Side-chain swaps in an antibody Fv against an NlpC/P60 protein

The target is an NlpC/P60 domain-containing protein from Gemmatimonadota, possibly a single domain of it. The site combines loops with short helical stretches and exposes prolines, aromatic rings and charged side chains.

Target sequence: MWGGTQDNGFDCSGLIQYAYGQHGIRLPRMSRDQAHAGAEVTPVADALRPGDILLFSARPGAGVTHVGLYVGELKFIHSSNRGVKLSRLDPADPEGAYWLDRWVGARRVIP

Starting Fv: VH: EVQLQQSGAELVKPGASVKLSCTASGFTITEFFIHWVKQRPEQGLEWIGRIDPEDGDTKYDPKFQGKATITADTSSNTAYLQLSSLTSEDTAVYYCARGRTLSYWGQGTTLTVSS VL: DIVLTQSQKFMSTSVGDRVSVTCKASQNSILFFAWYQQKPGQSPKALIYSYSTRISGVPDRFTGSGSGTDFTLTISNVQSEDLAEYFCQQANSESLTFGGGTKLEIK

Backbone model:
Amino acid sequence: MWGGTQDNGFDCSGLIQYAYGQHGIRLPRMSRDQAHAGAEVTPVADALRPGDILLFSARPGAGVTHVGLYVGELKFIHSSNRGVKLSRLDPADPEGAYWLDRWVGARRVIP
Amino acid sequence: EVQLQQSGAELVKPGASVKLSCTASGFTITEFFIHWVKQRPEQGLEWIGRIDPEDGDTKYDPKFQGKATITADTSSNTAYLQLSSLTSEDTAVYYCARGRTLSYWGQGTTLTVSS
Amino acid sequence: DIVLTQSQKFMSTSVGDRVSVTCKASQNSILFFAWYQQKPGQSPKALIYSYSTRISGVPDRFTGSGSGTDFTLTISNVQSEDLAEYFCQQANSESLTFGGGTKLEIK
Repeated sequence: MWGGTQDNGFDCSGLIQYAYGQHGIRLPRMSRDQAHAGAEVTPVADALRPGDILLFSARPGAGVTHVGLYVGELKFIHSSNRGVKLSRLDPADPEGAYWLDRWVGARRVIP
Repeated sequence: EVQLQQSGAELVKPGASVKLSCTASGFTITEFFIHWVKQRPEQGLEWIGRIDPEDGDTKYDPKFQGKATITADTSSNTAYLQLSSLTSEDTAVYYCARGRTLSYWGQGTTLTVSS
Repeated sequence: DIVLTQSQKFMSTSVGDRVSVTCKASQNSILFFAWYQQKPGQSPKALIYSYSTRISGVPDRFTGSGSGTDFTLTISNVQSEDLAEYFCQQANSESLTFGGGTKLEIK
């Protein structure tokens, strides 16, 4: 139902690339390459800051297949096959539990 | 209402196999990983493994590789744990749980392996 | 594999007290960390995820803290219904493991 397909990989990474391009920061086009941009952030709620890139993988070992932009308060913006969407990292929310299952890292491009 | 309903208690002999079930209601199991956890008295909780029911992908703790087989039947919204070559060490309560956060747990199935 | 150690197997306390359950990880490569409560005769129940984020409906007297390899579940103003065993849990890309558990007795 909320499943990200590989079809959205370019759309979600393109959203991130566009957002940071507006601030003069050039990021790779593909989500799998964005997985290595900037500094590593421990993927826990307390470590996140607005602007951090959240990294998702369909399963362990599959590589990063989806990315999102953290906007604070356990929320992130990303591109789904239904367009740009705000979602939550909250296990009480069924969609939040889906993304938490797939959350594998975070990156900080602007210190 | 999200529920995981597990099959009833089992009494089996050493050397046999058993297949435990975990039926989901209130959600479709293809949306989440299903995990299996073993609990023996005084030994705490042990993760056995998990399945992604969407494509059948599994991962096991090395201690259970060859002992446990996790499967799912999406048409019945049910995950299964099969345990083979049973010994007294397999006597335990077995839980299924939803998602990496393990936010919803089944009620547990007591397995007794007795000669 | 990452080993989680809960050094206190048993703890005894009184209603109204403050107690801390500790959990130490063998490595700091954890992607997910959580705390669970298991009352006698019941299934485990999630309390805290992402180190300190309380699951909806969990009383605010339960707080999680820690980072790196050292984690603590604190129960303030302990109530009689807090009689339970408490487990820490970690997950990374390869494994999911639990701590050995801490049994809390209420006098």

Binder residues carry H: for the heavy chain or L: for the light chain, and target residues have no prefix. Numbering is sequential along each chain and follows no antibody scheme. All structures and binding outcomes here are computed, not measured. Each mutant is built on and compared with the reference, the best design so far, which at first is the starting Fv.

Mutant 1. H:E31D/L:S56R is predicted to bind more tightly than the reference. In CDR-H1, H:E31 rests only against W2, while the shorter aspartate also meets Y98 and hydrogen-bonds to R102 through its own backbone. In CDR-L2, L:S56 only grazes A92. Arginine lies against it and forms a salt bridge with D90, despite the like charge of R88 nearby. Either swap could account for the gain, and both enter the reference.

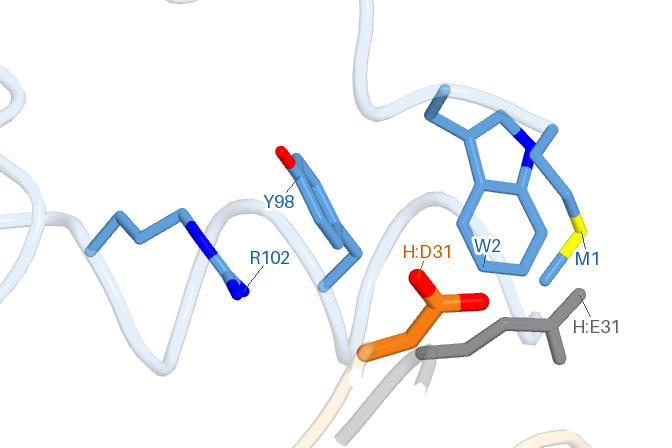
H:E31D with target M1, W2, Y98 and R102, showing the old side chain in gray, the new one in orange and target residues in blue. The close-ups each come from a single predicted structure, whose polar contacts are dashed; the discussion ignores those that don't recur across predictions.

Mutant 2. With H:F32N/H:G99H, predicted engagement with the target fades sharply. The H:F32 ring in CDR-H1 sits against W2, A97 and Y98, and H:G99 in CDR-H3 just brushes D101. The mutant cannot be placed reliably, so its contacts are unknown. Asparagine gives up a broad nonpolar face, and histidine may crowd the space beside D101, but the effects cannot be separated. Neither swap is kept.

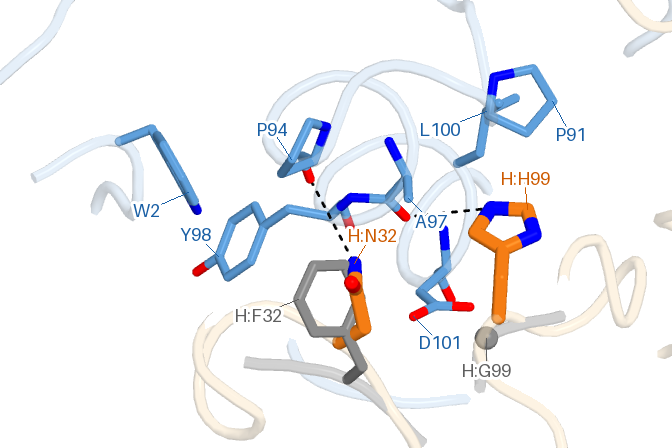
H:F32N/H:G99H with nearby target residues, including W2, A97, Y98 and D101.

Mutant 3. H:G99R/L:T53V seems to hurt binding in the prediction. H:G99 lies at the edge of D101, and L:T53 in CDR-L2 makes slight contact with A45 and L74. No dependable pose emerges. An arginine near an aspartate looks attractive, yet both mutants that enlarge H:G99 fare poorly, which may mean room is limited. Each carries a second swap, so this remains tentative. The reference stands.

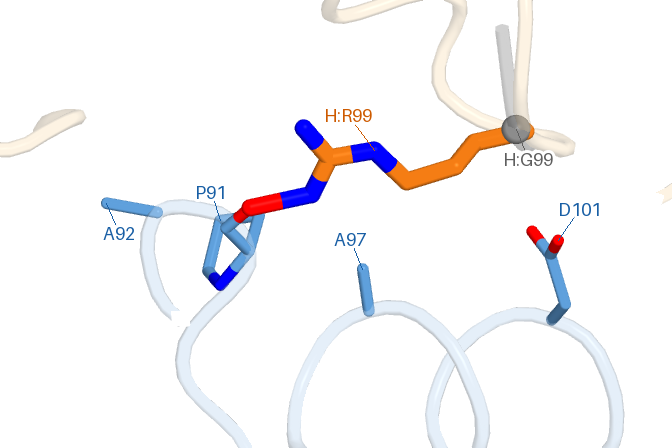
H:G99R with target P91, A92, A97 and D101.

Mutant 4. For L:Y49Q, the modelled interface binds worse. The framework residue L:Y49 hydrogen-bonds to the L89 backbone and lays its ring against P91 and L100. The mutant's placement is uncertain. Glutamine can also donate a hydrogen bond, but it lacks the reach and flat surface that probably let tyrosine do both jobs. Tyrosine stays.

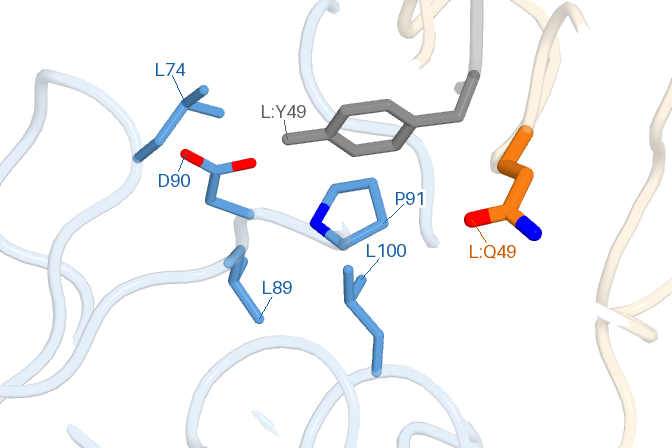
L:Y49Q with target L74, L89, D90, P91 and L100.

Mutant 5. Swapping in H:F33Y is expected to leave a weaker binder. H:F33 in CDR-H1 leans on R59 and P60, and its backbone hydrogen-bonds to D101. Tyrosine adds only a hydroxyl, which may lack room or a polar partner, though without a trustworthy pose the cause stays open. The swap is dropped.

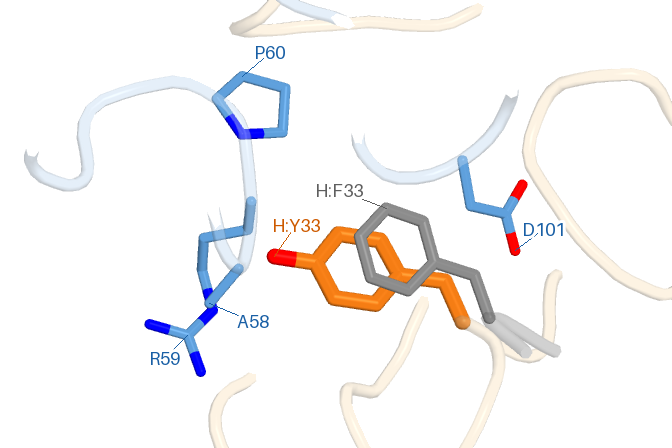
H:F33Y laid onto the earlier design's pose, with target A58, R59, P60 and D101.

Mutant 6. H:E54Y may render the binder less potent, by the computed comparison. H:E54 in CDR-H2 has no persistent target contact, and tyrosine only skims R59. The contacts do not explain the decline, although less negative charge near R59 could contribute. Glutamate is retained.

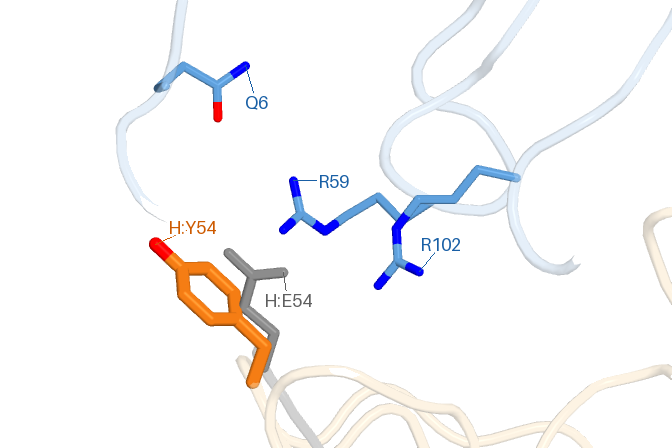
H:E54Y with target Q6, R59 and R102.

Mutant 7. H:D57Y/H:R98S is predicted to bind less tightly than the reference. H:D57 in CDR-H2 lies against R59 and forms a salt bridge with it, while H:R98 in CDR-H3 lightly touches P91 and A97. The prediction settles on no clear arrangement. Tyrosine cannot supply the ion pair, but losing an arginine at the base of CDR-H3 could also alter that loop's shape. Both swaps are set aside.

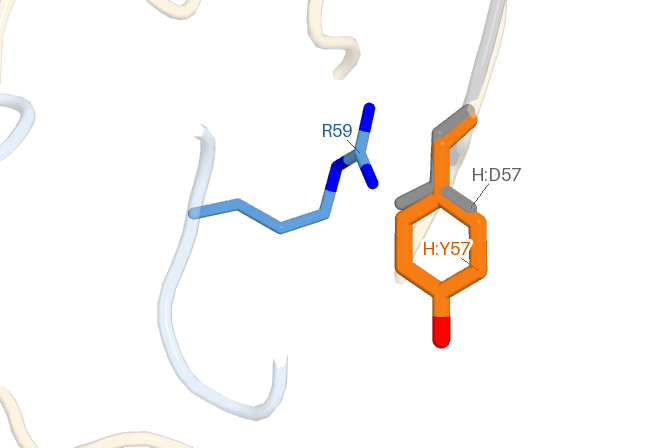
H:D57Y laid onto the earlier design's pose, with target R59.

Mutant 8. With H:R50G/L:T53S, predicted engagement remains about steady. H:R50 in CDR-H2 puts a positive charge near R59, and glycine removes it without making a lasting contact. L:S53 keeps threonine's faint contact with A45 and L74. Elsewhere, the hydrogen bond from the H:F33 backbone to D101 disappears, perhaps offsetting any relief from repulsion. The reference is unchanged.

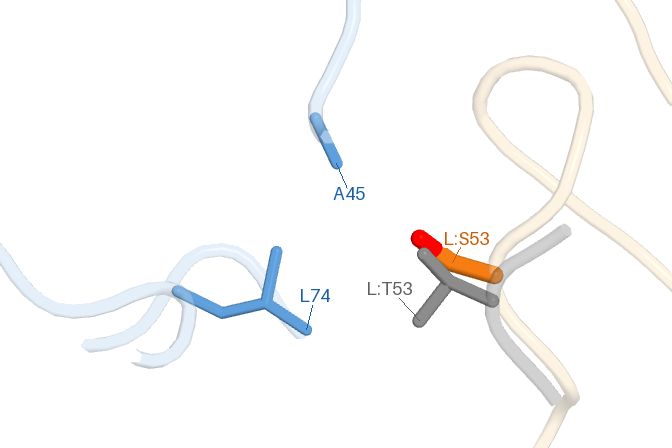
L:T53S with target A45 and L74.

Mutant 9. H:D31I/H:R100P seems to hurt predicted binding badly. H:D31 contacts W2, Y98 and R102. H:R100 in CDR-H3 hydrogen-bonds to the backbones of L100 and W103, lies against D101 and bonds to it through its own backbone. The mutant has no credible docked position. Proline lacks both the guanidinium group and the backbone NH, making it a plausible culprit, but the branched isoleucine may share the blame. Neither goes forward.

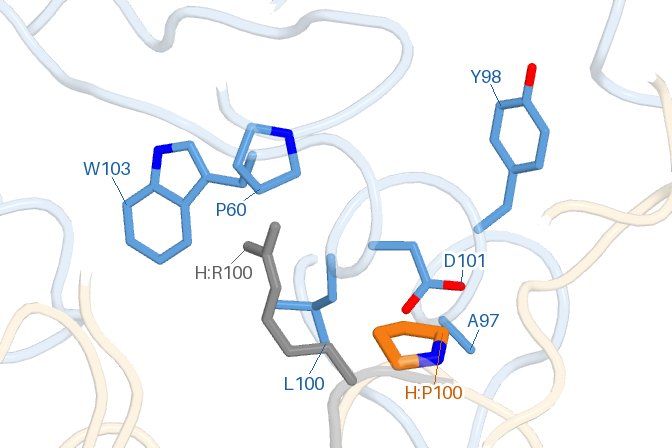
H:R100P laid onto the earlier design's pose, with target residues including L100, D101 and W103.

Mutant 10. For H:D55N/L:S52M, the computed interface binds worse. In CDR-H2, the salt bridge between H:D55 and R59 dwindles to a glancing contact with neutral asparagine. In CDR-L2, the hydrogen bond from L:S52 to D46 gives way to simple packing by methionine. Two charged target residues each lose a polar partner, and either loss could matter. The reference holds.

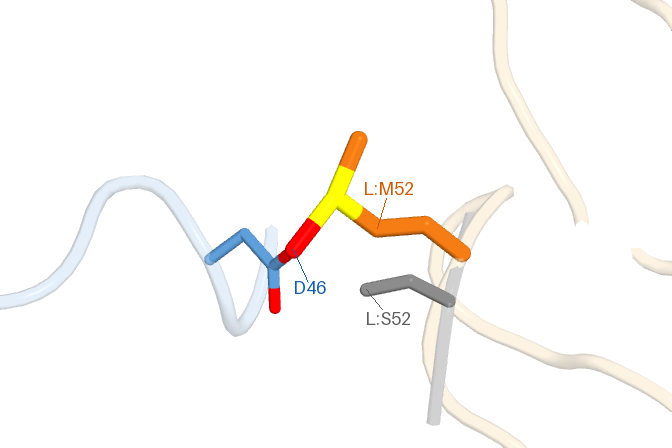
L:S52M with target D46.

Mutant 11. Swapping in L:L31Q is expected to leave a much stronger binder. L:L31 in CDR-L1 rests on P43. Glutamine preserves that contact and adds a hydrogen bond to the W103 backbone, suggesting that this spot suits a side chain with a polar tip. The wider interface shifts too: H:S103 meets P91, H:Y104 bonds to the A92 backbone, and L:I30 reaches T42. H:R100 gives up its bonds to the L100 and W103 backbones, and H:F33 its bond to D101. This mutant becomes the reference.

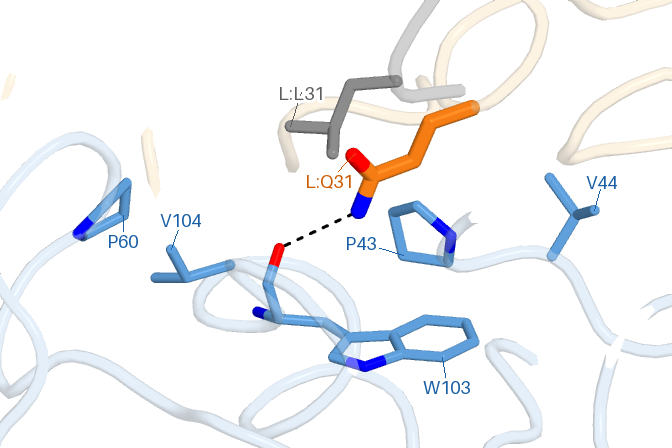
L:L31Q with target P43, V44, P60, W103 and V104.

Mutant 12. L:Q31N/L:Y49N may render the binder far less potent, according to the prediction. The swaps alter the side chains that bond to the W103 and L89 backbones, and no convincing pose results. L:N31 keeps the amide but may be too short to reach. L:N49 removes the ring that covers P91 and L100, echoing the setback with L:Y49Q. Their shares of the loss are unknown, and both are discarded.

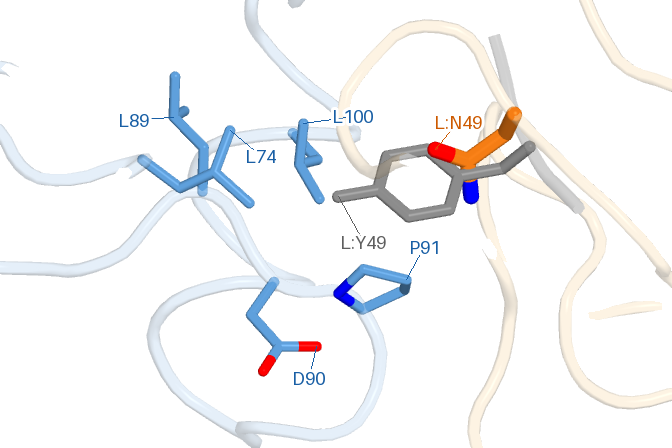
L:Y49N with target L74, L89, D90, P91 and L100.

Mutant 13. H:L102T/L:I55L is predicted to bind more tightly than the reference. H:L102 in CDR-H3 has no regular contact, whereas the smaller threonine settles against P91. In CDR-L2, the change to L:L55 loosens contact with that same proline. H:T101 gains packing with L100 and a bond from its backbone to D101, and H:D31 regains contact with W2, while L:R56 loses packing with D90 but keeps the salt bridge. CDR-H3 may be seating more closely, though neither swap is tested alone. Both join the reference.

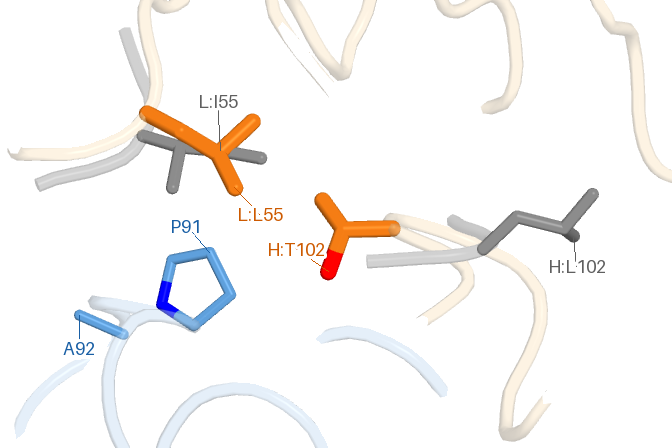
L:I55L/H:L102T with target P91 and A92.

Mutant 14. With L:R56K, predicted engagement fades steeply. Arginine pairs with D90 and lies against A92, but lysine holds no stable target contact. H:V2 and H:F27 also leave P94, and the H:T30 backbone loses its bond to R59. Charge alone appears insufficient, and the longer reach and flat guanidinium group probably help anchor the pose. Arginine remains.

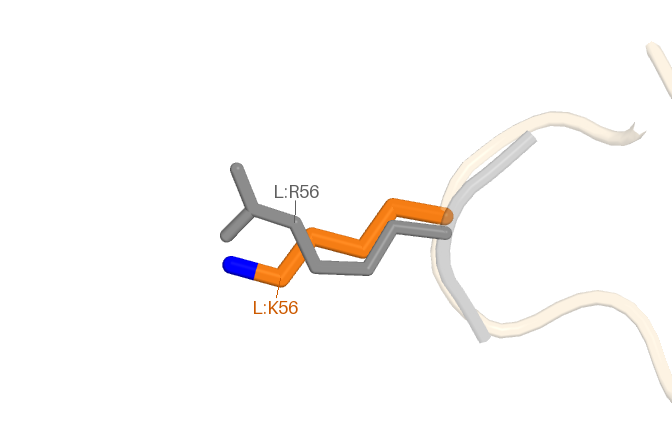
L:R56K, with the old binder laid onto the new pose and no target residue close enough to draw.

Mutant 15. H:F32Y seems to hurt binding greatly in the model. Phenylalanine contacts W2, A97 and Y98, whereas tyrosine keeps A97 and trades the two aromatic partners for P94. H:V2 and H:F27 lose P94, and H:F33 loses P60. The hydroxyl may fit poorly among the target's rings and displace CDR-H1. A preference for a wholly nonpolar ring would also fit the earlier mutant containing H:F32N. Phenylalanine is kept.

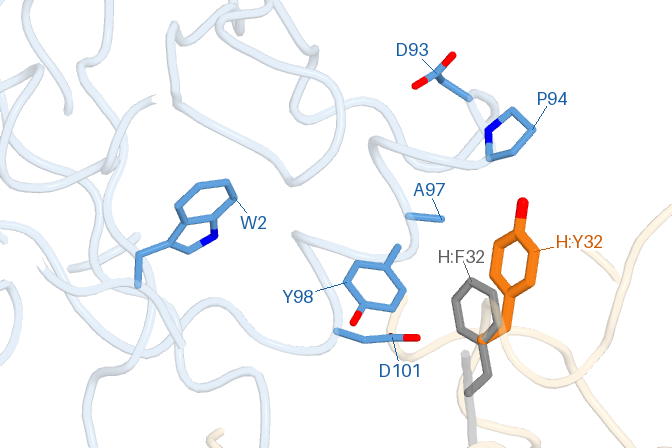
H:F32Y with target residues including W2, P94, A97 and Y98.

Mutant 16. For L:Q31R, the predicted interface binds far worse. Arginine bonds to the V104 backbone, giving up glutamine's contact with P43 and its bond to W103. H:E54 gains a salt bridge with R59 and L:S50 a bond to the A45 backbone, but H:V2 and H:F27 lose P94, and H:T30 loses its bond to R59. Alongside leucine and asparagine, this suggests the position needs both a polar tip and glutamine's length. The swap is not adopted.

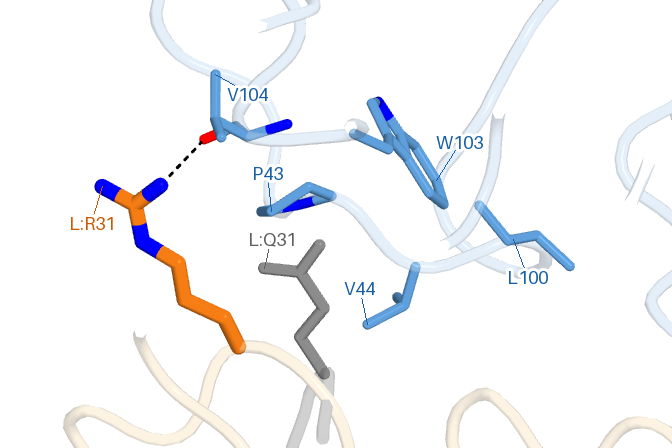
L:Q31R with target P43, V44, L100, W103 and V104.

Mutant 17. Swapping in H:F27L/H:R100M is expected to leave a much weaker binder. In CDR-H1, leucine loses the contact H:F27 makes with P94. H:M100 keeps the bond from its own backbone to D101 but moves against P60, losing arginine's packing with D101 and its bond to that residue's backbone. H:R98 gains a bond to the P91 backbone, while H:E54 leaves R59 and L:I30 leaves T42 and V44. Either swap could drive the decline, and neither is kept.

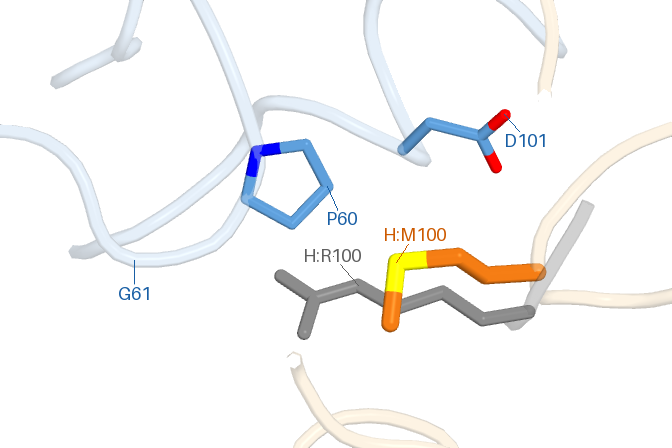
H:R100M with target P60, G61 and D101.

The best design overall is mutant 13, which carries H:E31D/H:L102T/L:L31Q/L:I55L/L:S56R. It is predicted to bind far better than the starting Fv, with a confidently modelled interface.

Final Fv: VH: EVQLQQSGAELVKPGASVKLSCTASGFTITDFFIHWVKQRPEQGLEWIGRIDPEDGDTKYDPKFQGKATITADTSSNTAYLQLSSLTSEDTAVYYCARGRTTSYWGQGTTLTVSS VL: DIVLTQSQKFMSTSVGDRVSVTCKASQNSIQFFAWYQQKPGQSPKALIYSYSTRLRGVPDRFTGSGSGTDFTLTISNVQSEDLAEYFCQQANSESLTFGGGTKLEIK

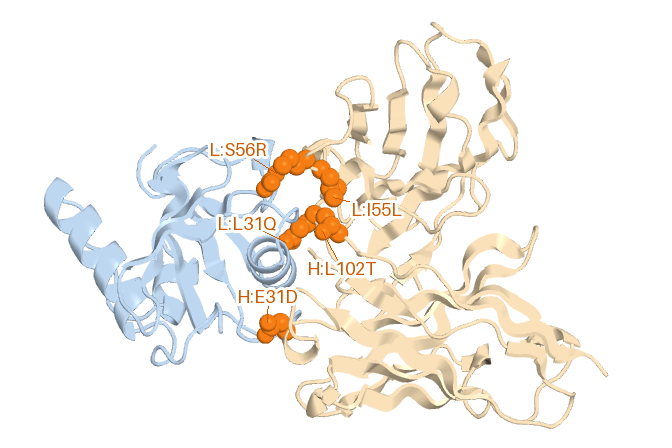
The whole final complex, with the target pale blue, the binder pale orange and side chains that differ from the start as orange spheres.

For this target, the predictions favor glutamine at L:31 to span P43 and the W103 backbone, arginine at L:56 for D90, and tyrosine at L:49 for L89, P91 and L100. They also favor phenylalanine at H:32 against W2, A97 and Y98, and at H:33 beside P60. Single swaps support each of these choices.

Evidence from paired swaps is less certain. It points to aspartate at H:31, a ring at H:27 for P94, threonine at H:102 for P91, and a small hydrogen-bonding residue at L:52 for D46. H:R100 and the untested H:T101 hold D101 in the final model. CDR-H2 appears to need its acidic residues around R59, with H:D52 supplying the final salt bridge.

The predictions argue against hydroxyls on H:F32 or H:F33, lysine at L:56, arginine at L:31 and loss of the L:49 ring. More tentatively, they disfavor bulk at H:99, proline or methionine at H:100, and removing negative charge near R59.